Fitting a minibinder to a charged site on an acetyltransferase

A surface that mixes positive charges, negative charges and aromatic rings poses an awkward chemical problem. A binder has to cover the oily parts while offering partners to the polar groups it takes out of water. Here that surface belongs to a GNAT family acetyltransferase from Roseobacteraceae, and the binder is a 74-residue miniprotein. Every complex described is a computed model, and every binding outcome is a prediction rather than a measurement.

Target sequence: MSLSIRPISTEAALDLRHAVLWPDHPRDFSRVDQDDSATHFGAFQGDDLVCVVSLFNTPQGVQLRKFATLPQWQGQGIGSRMLRHVLYQFSDAPRIFLDARSEASGLYQRFGFRIYEDGVIKNGRPYCRMERLNQSVS

Starting binder: GPNSAYDSPEEDYIGYHRRQLRKAVRERSLALLRQALREIEADLRNPDLSEEAKETIRRIRREVREEIVVAERR

Structure prediction before any mutation:
Amino acid sequence: MSLSIRPISTEAALDLRHAVLWPDHPRDFSRVDQDDSATHFGAFQGDDLVCVVSLFNTPQGVQLRKFATLPQWQGQGIGSRMLRHVLYQFSDAPRIFLDARSEASGLYQRFGFRIYEDGVIKNGRPYCRMERLNQSVS
Amino acid sequence: GPNSAYDSPEEDYIGYHRRQLRKAVRERSLALLRQALREIEADLRNPDLSEEAKETIRRIRREVREEIVVAERR
């Protein structure tokens, strides 16, 4: 079976978010208010959805959120392949930004993101705010 | 791993409670308002939520309580 990455519906993204992020909460707990205007991608192993991510248009740029991979599929490079796909699809975006756990910043830095604010505390954990700027449109 | 959740769990709690209030008001449902209140009270007991998040959730609780009073006057 080979990995394929393609756009998915809000409801498919919500299913994977629920399974990974909030399995013990109501399914609607995983919804984002702007989901219906966002772009969602899914990575499929065969017919199985195994990884999701969502991109939201905001006044501050394109925000990457809800990047989640099923536990049994983690550590296999699926996240890197998804991030590469997103960056190709959003190559014209002047700015893509996200909040990342500090331990995850190395992945994003390898893809051209840089930290613009460090030491942000969310839910008692350190996060950094990261952005990638498209040099050809600046 | 490095591709797990990046958003604050507190934003998910707050967003959920706002959506449940909006749904209960839209549907004019006292039962949904009472359910929303029970869910809010459970999360206000969650020790992992910050006081800042709890303050926001308490504002939502105030709105739910106000809507319950209106609905019960019928």

The binder initially meets the target with its N-terminal loop and first helix. Its Asp7, Glu11 and Asp12 face the target's Arg65 and Lys66, its Tyr13 lies against the target's Trp22 and Phe29, and its Arg19 reaches the target's Asp28 and Asp33. Each variant is built on the best design so far, called the parent.

The predicted interaction made by the p.Ser8Asp/p.Asp48Lys variant gains a great deal of strength over the starting design. Binder Ser8 simply rests against target Lys122, whereas Asp8 adds a salt bridge, a close pairing of opposite charges. Binder Glu10 now pairs with that lysine too. In another binder loop, Asp48 grazes target Asn123, while Lys48 makes no lasting contact. The new charge pairs are a plausible explanation, though the mutations are not tested separately. Both carry forward in the new parent.

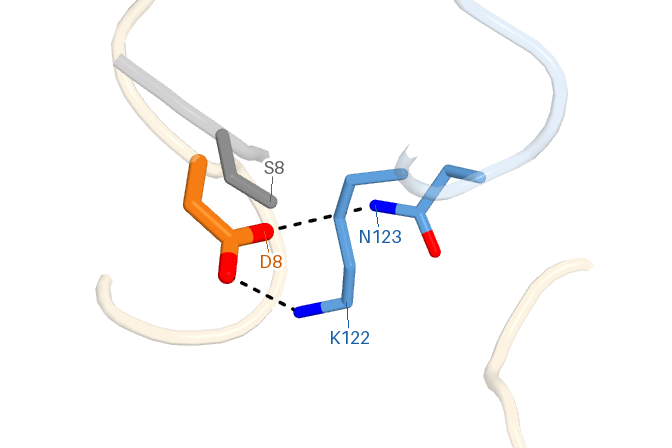
The p.Ser8Asp mutation, with the old side chain in gray, the new one in orange, and target Lys122 and Asn123 in blue. These views use one predicted model apiece and draw its polar contacts as dashes; the text counts only contacts that most of the models share.

It would seem that p.Asp7Gln leaves predicted affinity for the target much lower. In the binder's loop, Asp7 forms a salt bridge with target Arg65 and a hydrogen bond to the backbone of target Lys66. Neutral glutamine leans on Arg65 but makes neither bond, which suggests that this spot needs a carboxylate.

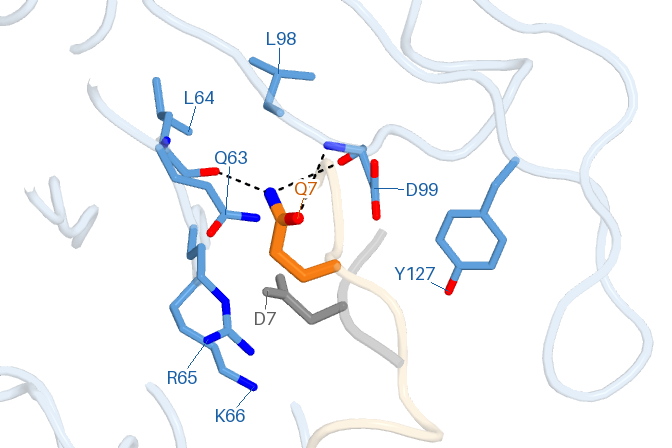
The p.Asp7Gln mutation, with target residues including Arg65, Lys66 and Asp99.

Relative to the parent, p.Glu10Asp is predicted to bind about the same. The shorter acid, near the start of the binder's first helix, still pairs with target Lys122, although it no longer lies against target Asn123. Charge appears to matter more than reach here. The parent keeps Glu10.

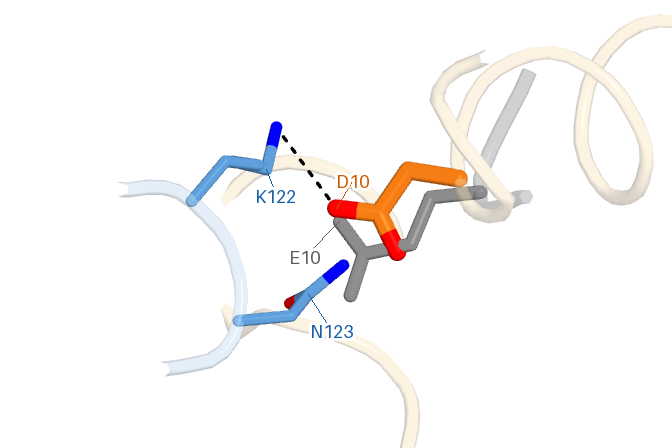
The p.Glu10Asp mutation, with target Lys122 and Asn123.

The modelled interaction made by the p.Ala5Trp variant loses strength against the parent. Binder Ala5 hardly meets the target, while tryptophan settles against target Phe67, Ala104, Leu107 and Tyr108. However, the binder shifts, losing the backbone hydrogen bond from its Tyr6 to target Asp99 and the salt bridge from its Glu11 to target Arg65. Making room for the large ring may cost more than its contacts repay.

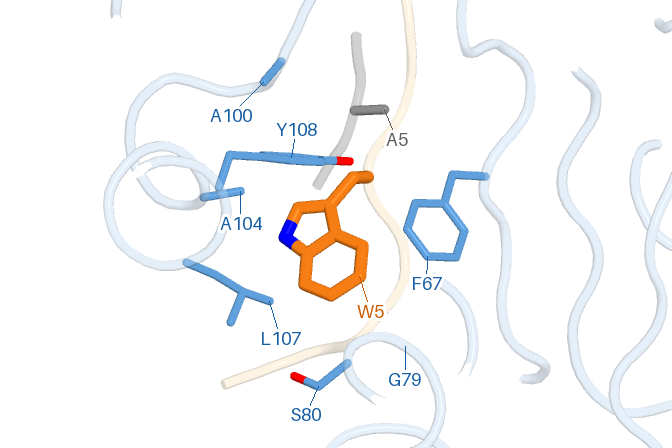
The p.Ala5Trp mutation, with target residues including Phe67, Ala104, Leu107 and Tyr108.

It would seem that p.Pro2Arg leaves computed affinity lower. Near the binder's N-terminus, proline only brushes target Ala68 and Thr69, and arginine only brushes target Gln74. Such faint contacts do not explain the decline.

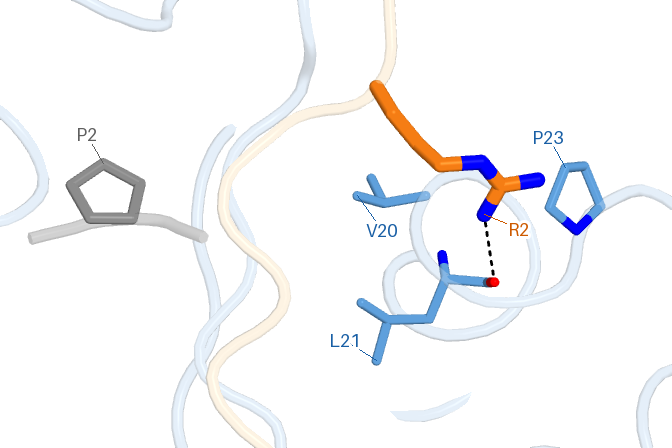
The p.Pro2Arg mutation, with the old binder overlaid on the new pose and target Val20, Leu21 and Pro23 drawn.

Relative to the parent, p.Asp8Asn/p.Glu72Arg is expected to bind worse. Binder Asn8 has nearly the shape of aspartate and stays against target Lys122, but it cannot form the salt bridge. The binder's loop also loses hydrogen bonds to the backbone of target Asp99 and Lys66. Position 72, in the binder's third helix, has no lasting contact either way, so the lost charge at position 8 is the likelier cause, though it is not isolated.

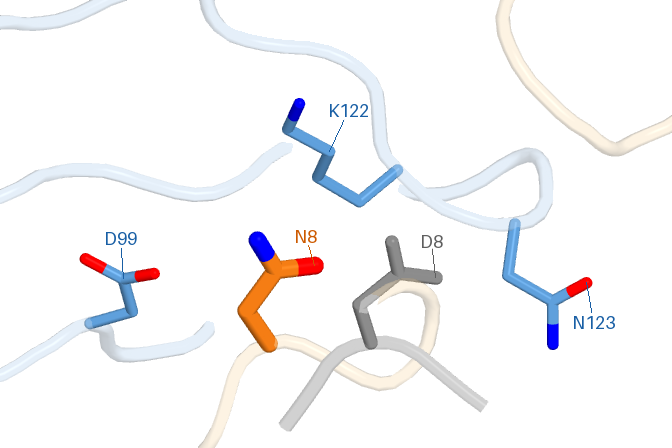
The p.Asp8Asn mutation, with target Asp99, Lys122 and Asn123.

The predicted interaction made by the p.Ser4Asp variant is far weaker than the parent's. Binder Ser4 skims a largely nonpolar patch that includes target Ala104, Leu107 and Tyr108, and aspartate finds no salt bridge there. The binder moves, separating its Tyr6 from target Asp99 and its Glu10 from target Lys122. An unpaired charge beside oily groups may be what unsettles the loop.

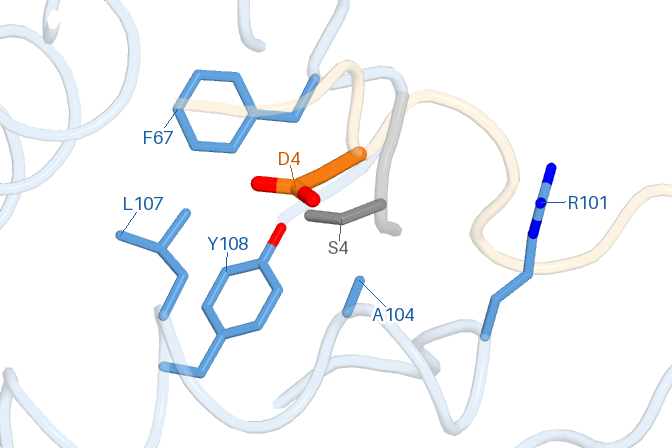
The p.Ser4Asp mutation, with target Phe67, Arg101, Ala104, Leu107 and Tyr108.

It would seem that p.Asp8Ser/p.Tyr13Phe leaves modelled affinity much lower. Returning binder position 8 to serine removes its salt bridge with target Lys122, and binder Glu10 lets go of that lysine as well. In the first helix, Phe13 still covers target Trp22 and Phe29 but lacks the hydroxyl that bonds to target His25. Either loss, or both, could be responsible.

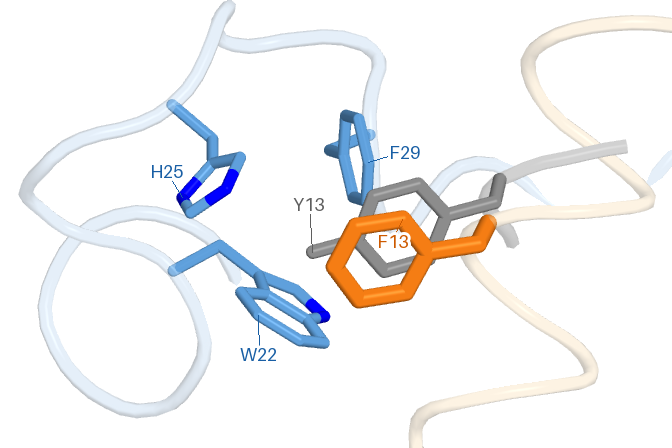
The p.Tyr13Phe mutation, with target Trp22, His25 and Phe29.

Relative to the parent, p.Gln20Arg probably binds about the same, according to the prediction. Gln20, on the binder's first helix, donates a hydrogen bond to target Asp28. Arginine could in principle pair with that acid, yet it makes no stable contact. The hydrogen bond therefore looks dispensable, and the parent stays as it is.

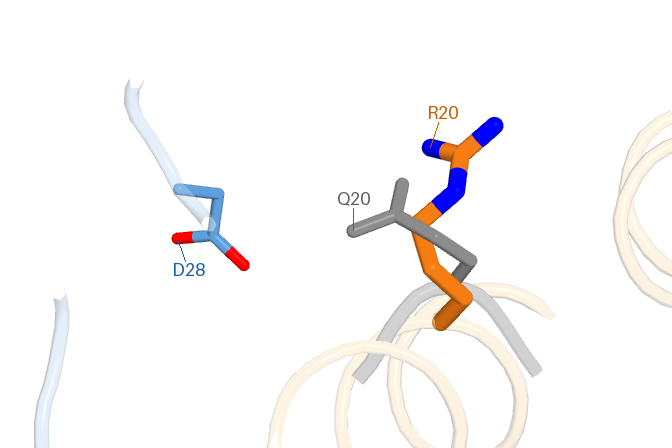
The p.Gln20Arg mutation, with target Asp28.

The computed interaction made by the p.Ala5Asn/p.Asp7Gln variant loses a great deal of strength against the parent. Binder Asn5, like alanine, makes only glancing contact. Binder Gln7 gives up the bonds to target Arg65 and Lys66, and in a shifted pose its backbone bonds to target Tyr127. Since p.Asp7Gln is very damaging alone, it could account for this result without any contribution from Asn5.

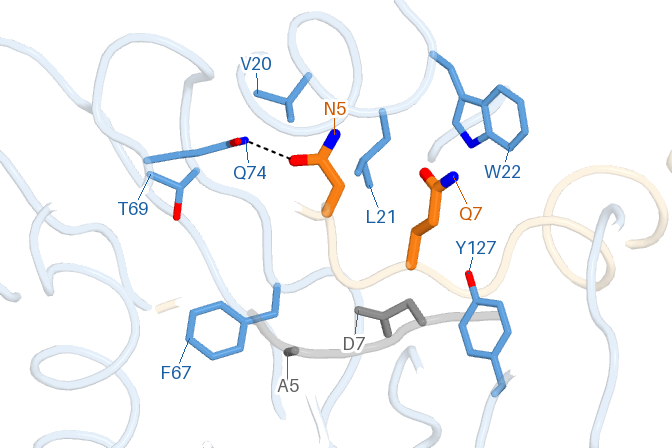
The p.Ala5Asn/p.Asp7Gln mutations, with the old binder overlaid on the new pose and target residues including Phe67, Thr69 and Tyr127.

It would seem that p.Arg19Val leaves predicted affinity much lower. From the binder's first helix, Arg19 forms salt bridges with target Asp28 and Asp33 and a hydrogen bond to the Asp28 backbone. Valine still touches target Asp28 and Arg31, but its short hydrocarbon side chain can make none of those bonds. Contact alone appears insufficient at this acidic patch.

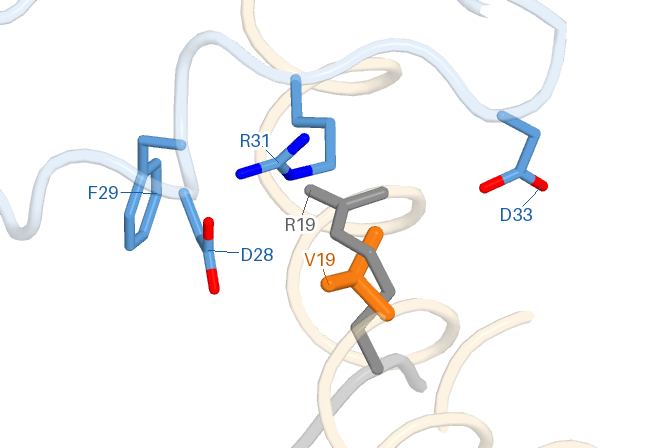
The p.Arg19Val mutation, with target Asp28, Phe29, Arg31 and Asp33.

Relative to the parent, p.Tyr13Ile/p.Arg19Tyr is predicted to bind far worse. The binder gives up both the ring that covers target Trp22 and Phe29 and the charge that pairs with target Asp28 and Asp33. The model cannot place this variant reliably, so its new contacts are unknown and the effect cannot be divided between the mutations.

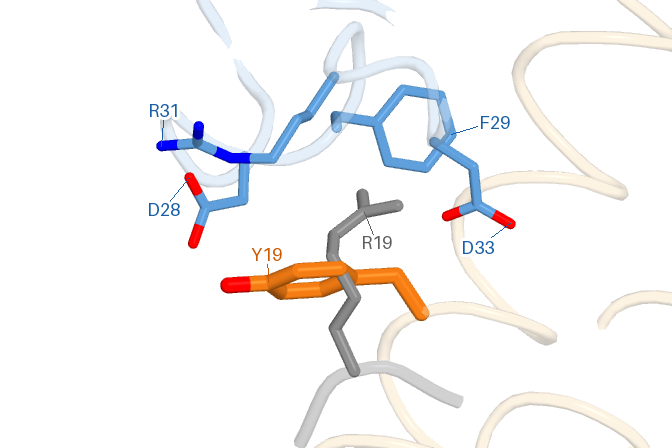
The p.Arg19Tyr mutation, with target Asp28, Phe29, Arg31 and Asp33.

The modelled interaction made by the p.Glu10Arg variant falls far below the parent's in strength. Binder Glu10 pairs with target Lys122 and rests on target Asn123, whereas arginine loses the pairing and scarcely reaches Asn123. Because aspartate is tolerated here, the likely trouble is a long, positive side chain close to a positive lysine.

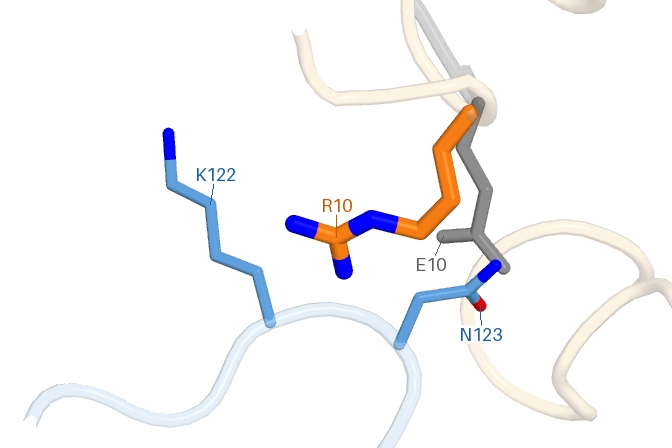
The p.Glu10Arg mutation, with target Lys122 and Asn123.

It would seem that p.Tyr6Pro leaves predicted affinity higher. Binder Tyr6 lies along target Asp99, Ala100, Arg101 and Tyr127. With proline the pose changes, and the small ring sits against target Leu21 and Trp22 while its backbone bonds to Tyr127. Binder Pro2 now meets target Ala104, and binder Asn3 meets target Phe67 and Ala68, although the binder's Glu10 and Glu11 lose their salt bridges. Proline restricts the backbone and may favor a loop shape that fits better overall. This variant becomes the parent.

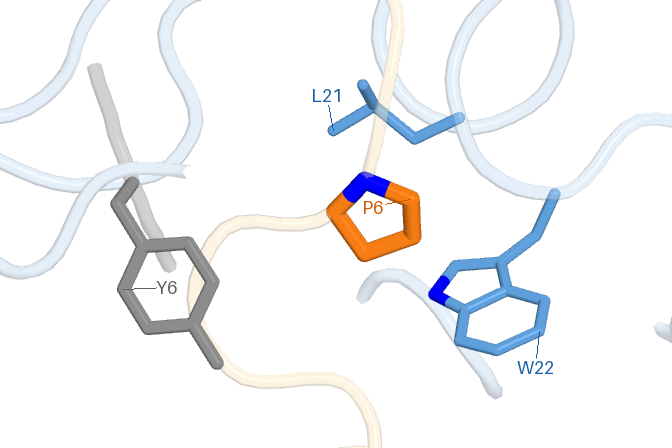
The p.Tyr6Pro mutation, with the old binder overlaid on the new pose and target Leu21 and Trp22 drawn.

Relative to this new parent, p.Pro9Arg is expected to bind far worse. At the start of the binder's first helix, Pro9 nestles among target Trp22, Lys122, Asn123 and Tyr127. Arginine retains only Trp22, and the binder shifts, pulling its Pro2 off target Ala104 and its Asn3 off target Phe67. A flexible, charged side chain seems a poor substitute for a compact ring in this space.

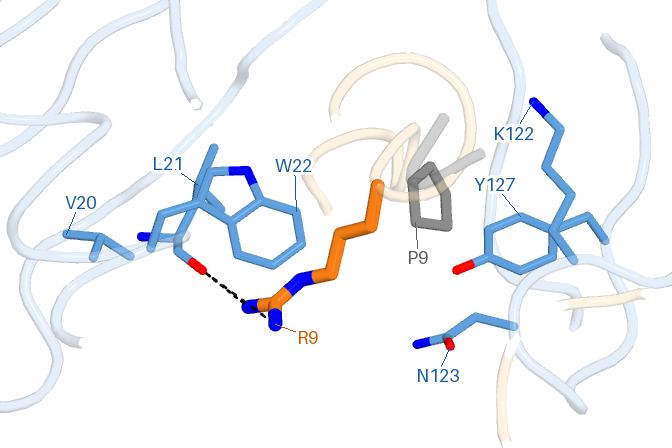
The p.Pro9Arg mutation, with target residues including Trp22, Lys122, Asn123 and Tyr127.

The predicted interaction made by the p.Asp43Thr variant keeps roughly the strength of the parent. Asp43, in the binder's second helix, only grazes target Phe29, and threonine has no persistent contact, so there is apparently little to lose. The mutation is not carried forward.

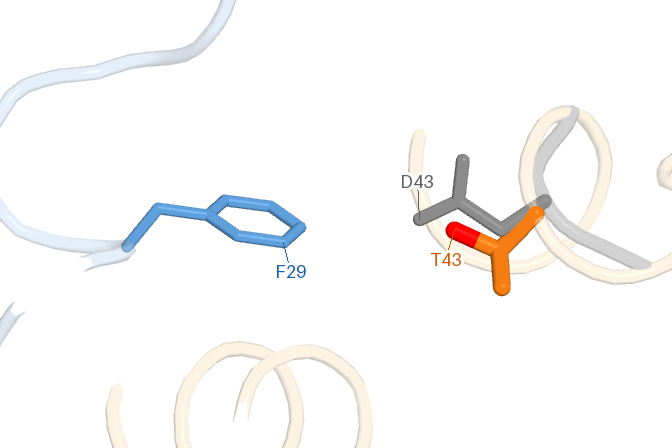
The p.Asp43Thr mutation, with target Phe29.

It would seem that p.Glu10Asp/p.Asp12Asn leaves computed affinity much lower. Binder Asp12 forms salt bridges with target Arg65 and Lys66. Asparagine trades these for hydrogen bonds to Lys66 and the backbone of target Phe29 and Arg31. Shortening binder Glu10 removes its bond to the backbone of target Asn123, and the binder's Pro9 and Tyr13 come away from target Trp22. Neutralizing Asp12 is a reasonable suspect, but p.Glu10Asp has been tried alone only in the earlier pose and may contribute here.

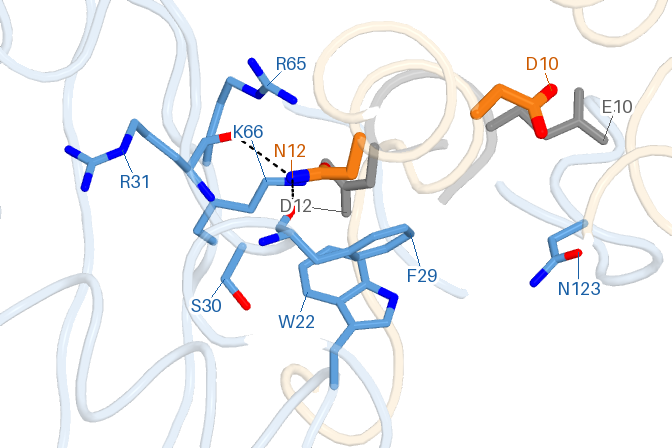
The p.Glu10Asp/p.Asp12Asn mutations, with target residues including Trp22, Arg65, Lys66 and Asn123.

Relative to the parent, p.Ala71Leu is predicted to bind about the same. Neither side chain makes lasting contact with the target from the binder's third helix, so the added hydrophobic surface presumably has nothing to cover. The parent keeps alanine.

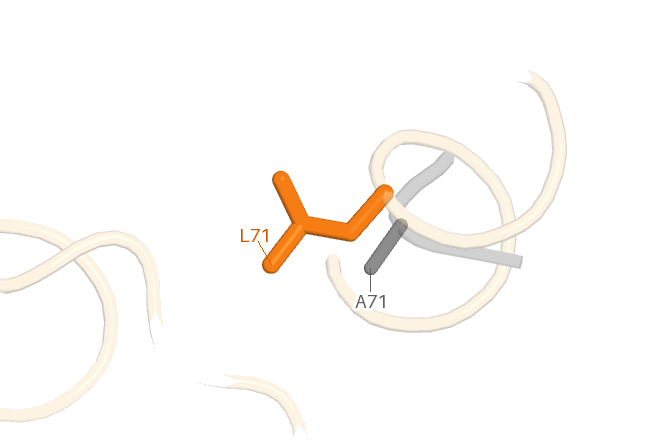
The p.Ala71Leu mutation, with no target residue close enough to be drawn.

The best design overall is p.Tyr6Pro/p.Ser8Asp/p.Asp48Lys, which has a confidently modelled interface and is predicted to bind far better than the starting binder. In its final pose, binder Lys48 also reaches the target, resting on Asn123 and making a backbone hydrogen bond with Gly124.

Final binder: GPNSAPDDPEEDYIGYHRRQLRKAVRERSLALLRQALREIEADLRNPKLSEEAKETIRRIRREVREEIVVAERR

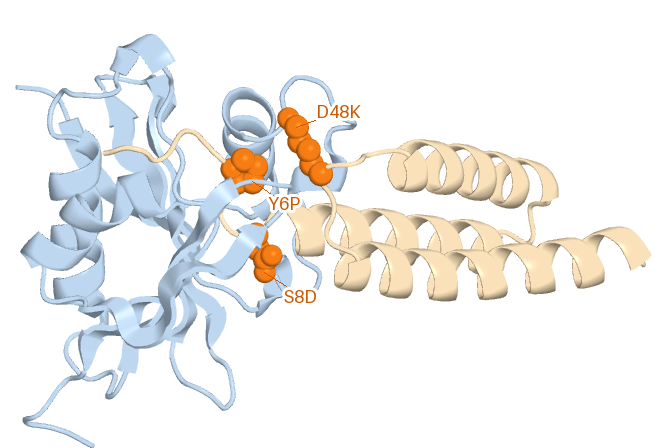
The whole final complex, with the target in pale blue, the binder in pale orange, and side chains that differ from the start as orange spheres.

For this target, the predictions favor a binder whose charges are matched patch by patch. Aspartates at binder positions 7 and 12 serve the basic patch of target Arg65 and Lys66, with the clearest evidence for Asp7. Acids at positions 8 and 10 suit the neighborhood of target Lys122. Farther along the helix the preference reverses, and position 19 calls for a long, positive arginine to reach target Asp28 and Asp33.

Between those charges, the models favor compact prolines at binder positions 6 and 9 around target Trp22, and they retain tyrosines at positions 13 and 16 over target Phe29, although Tyr13 is never changed alone and Tyr16 is untested. Positions 20, 43 and 71 are indifferent to the substitutions tried. The predictions argue against removing the matched charges, placing arginine at positions 2, 9 or 10, or giving the loop an acid at position 4 or a bulky ring at position 5. Extra contact at one residue appears useful only when the rest of the binder still fits.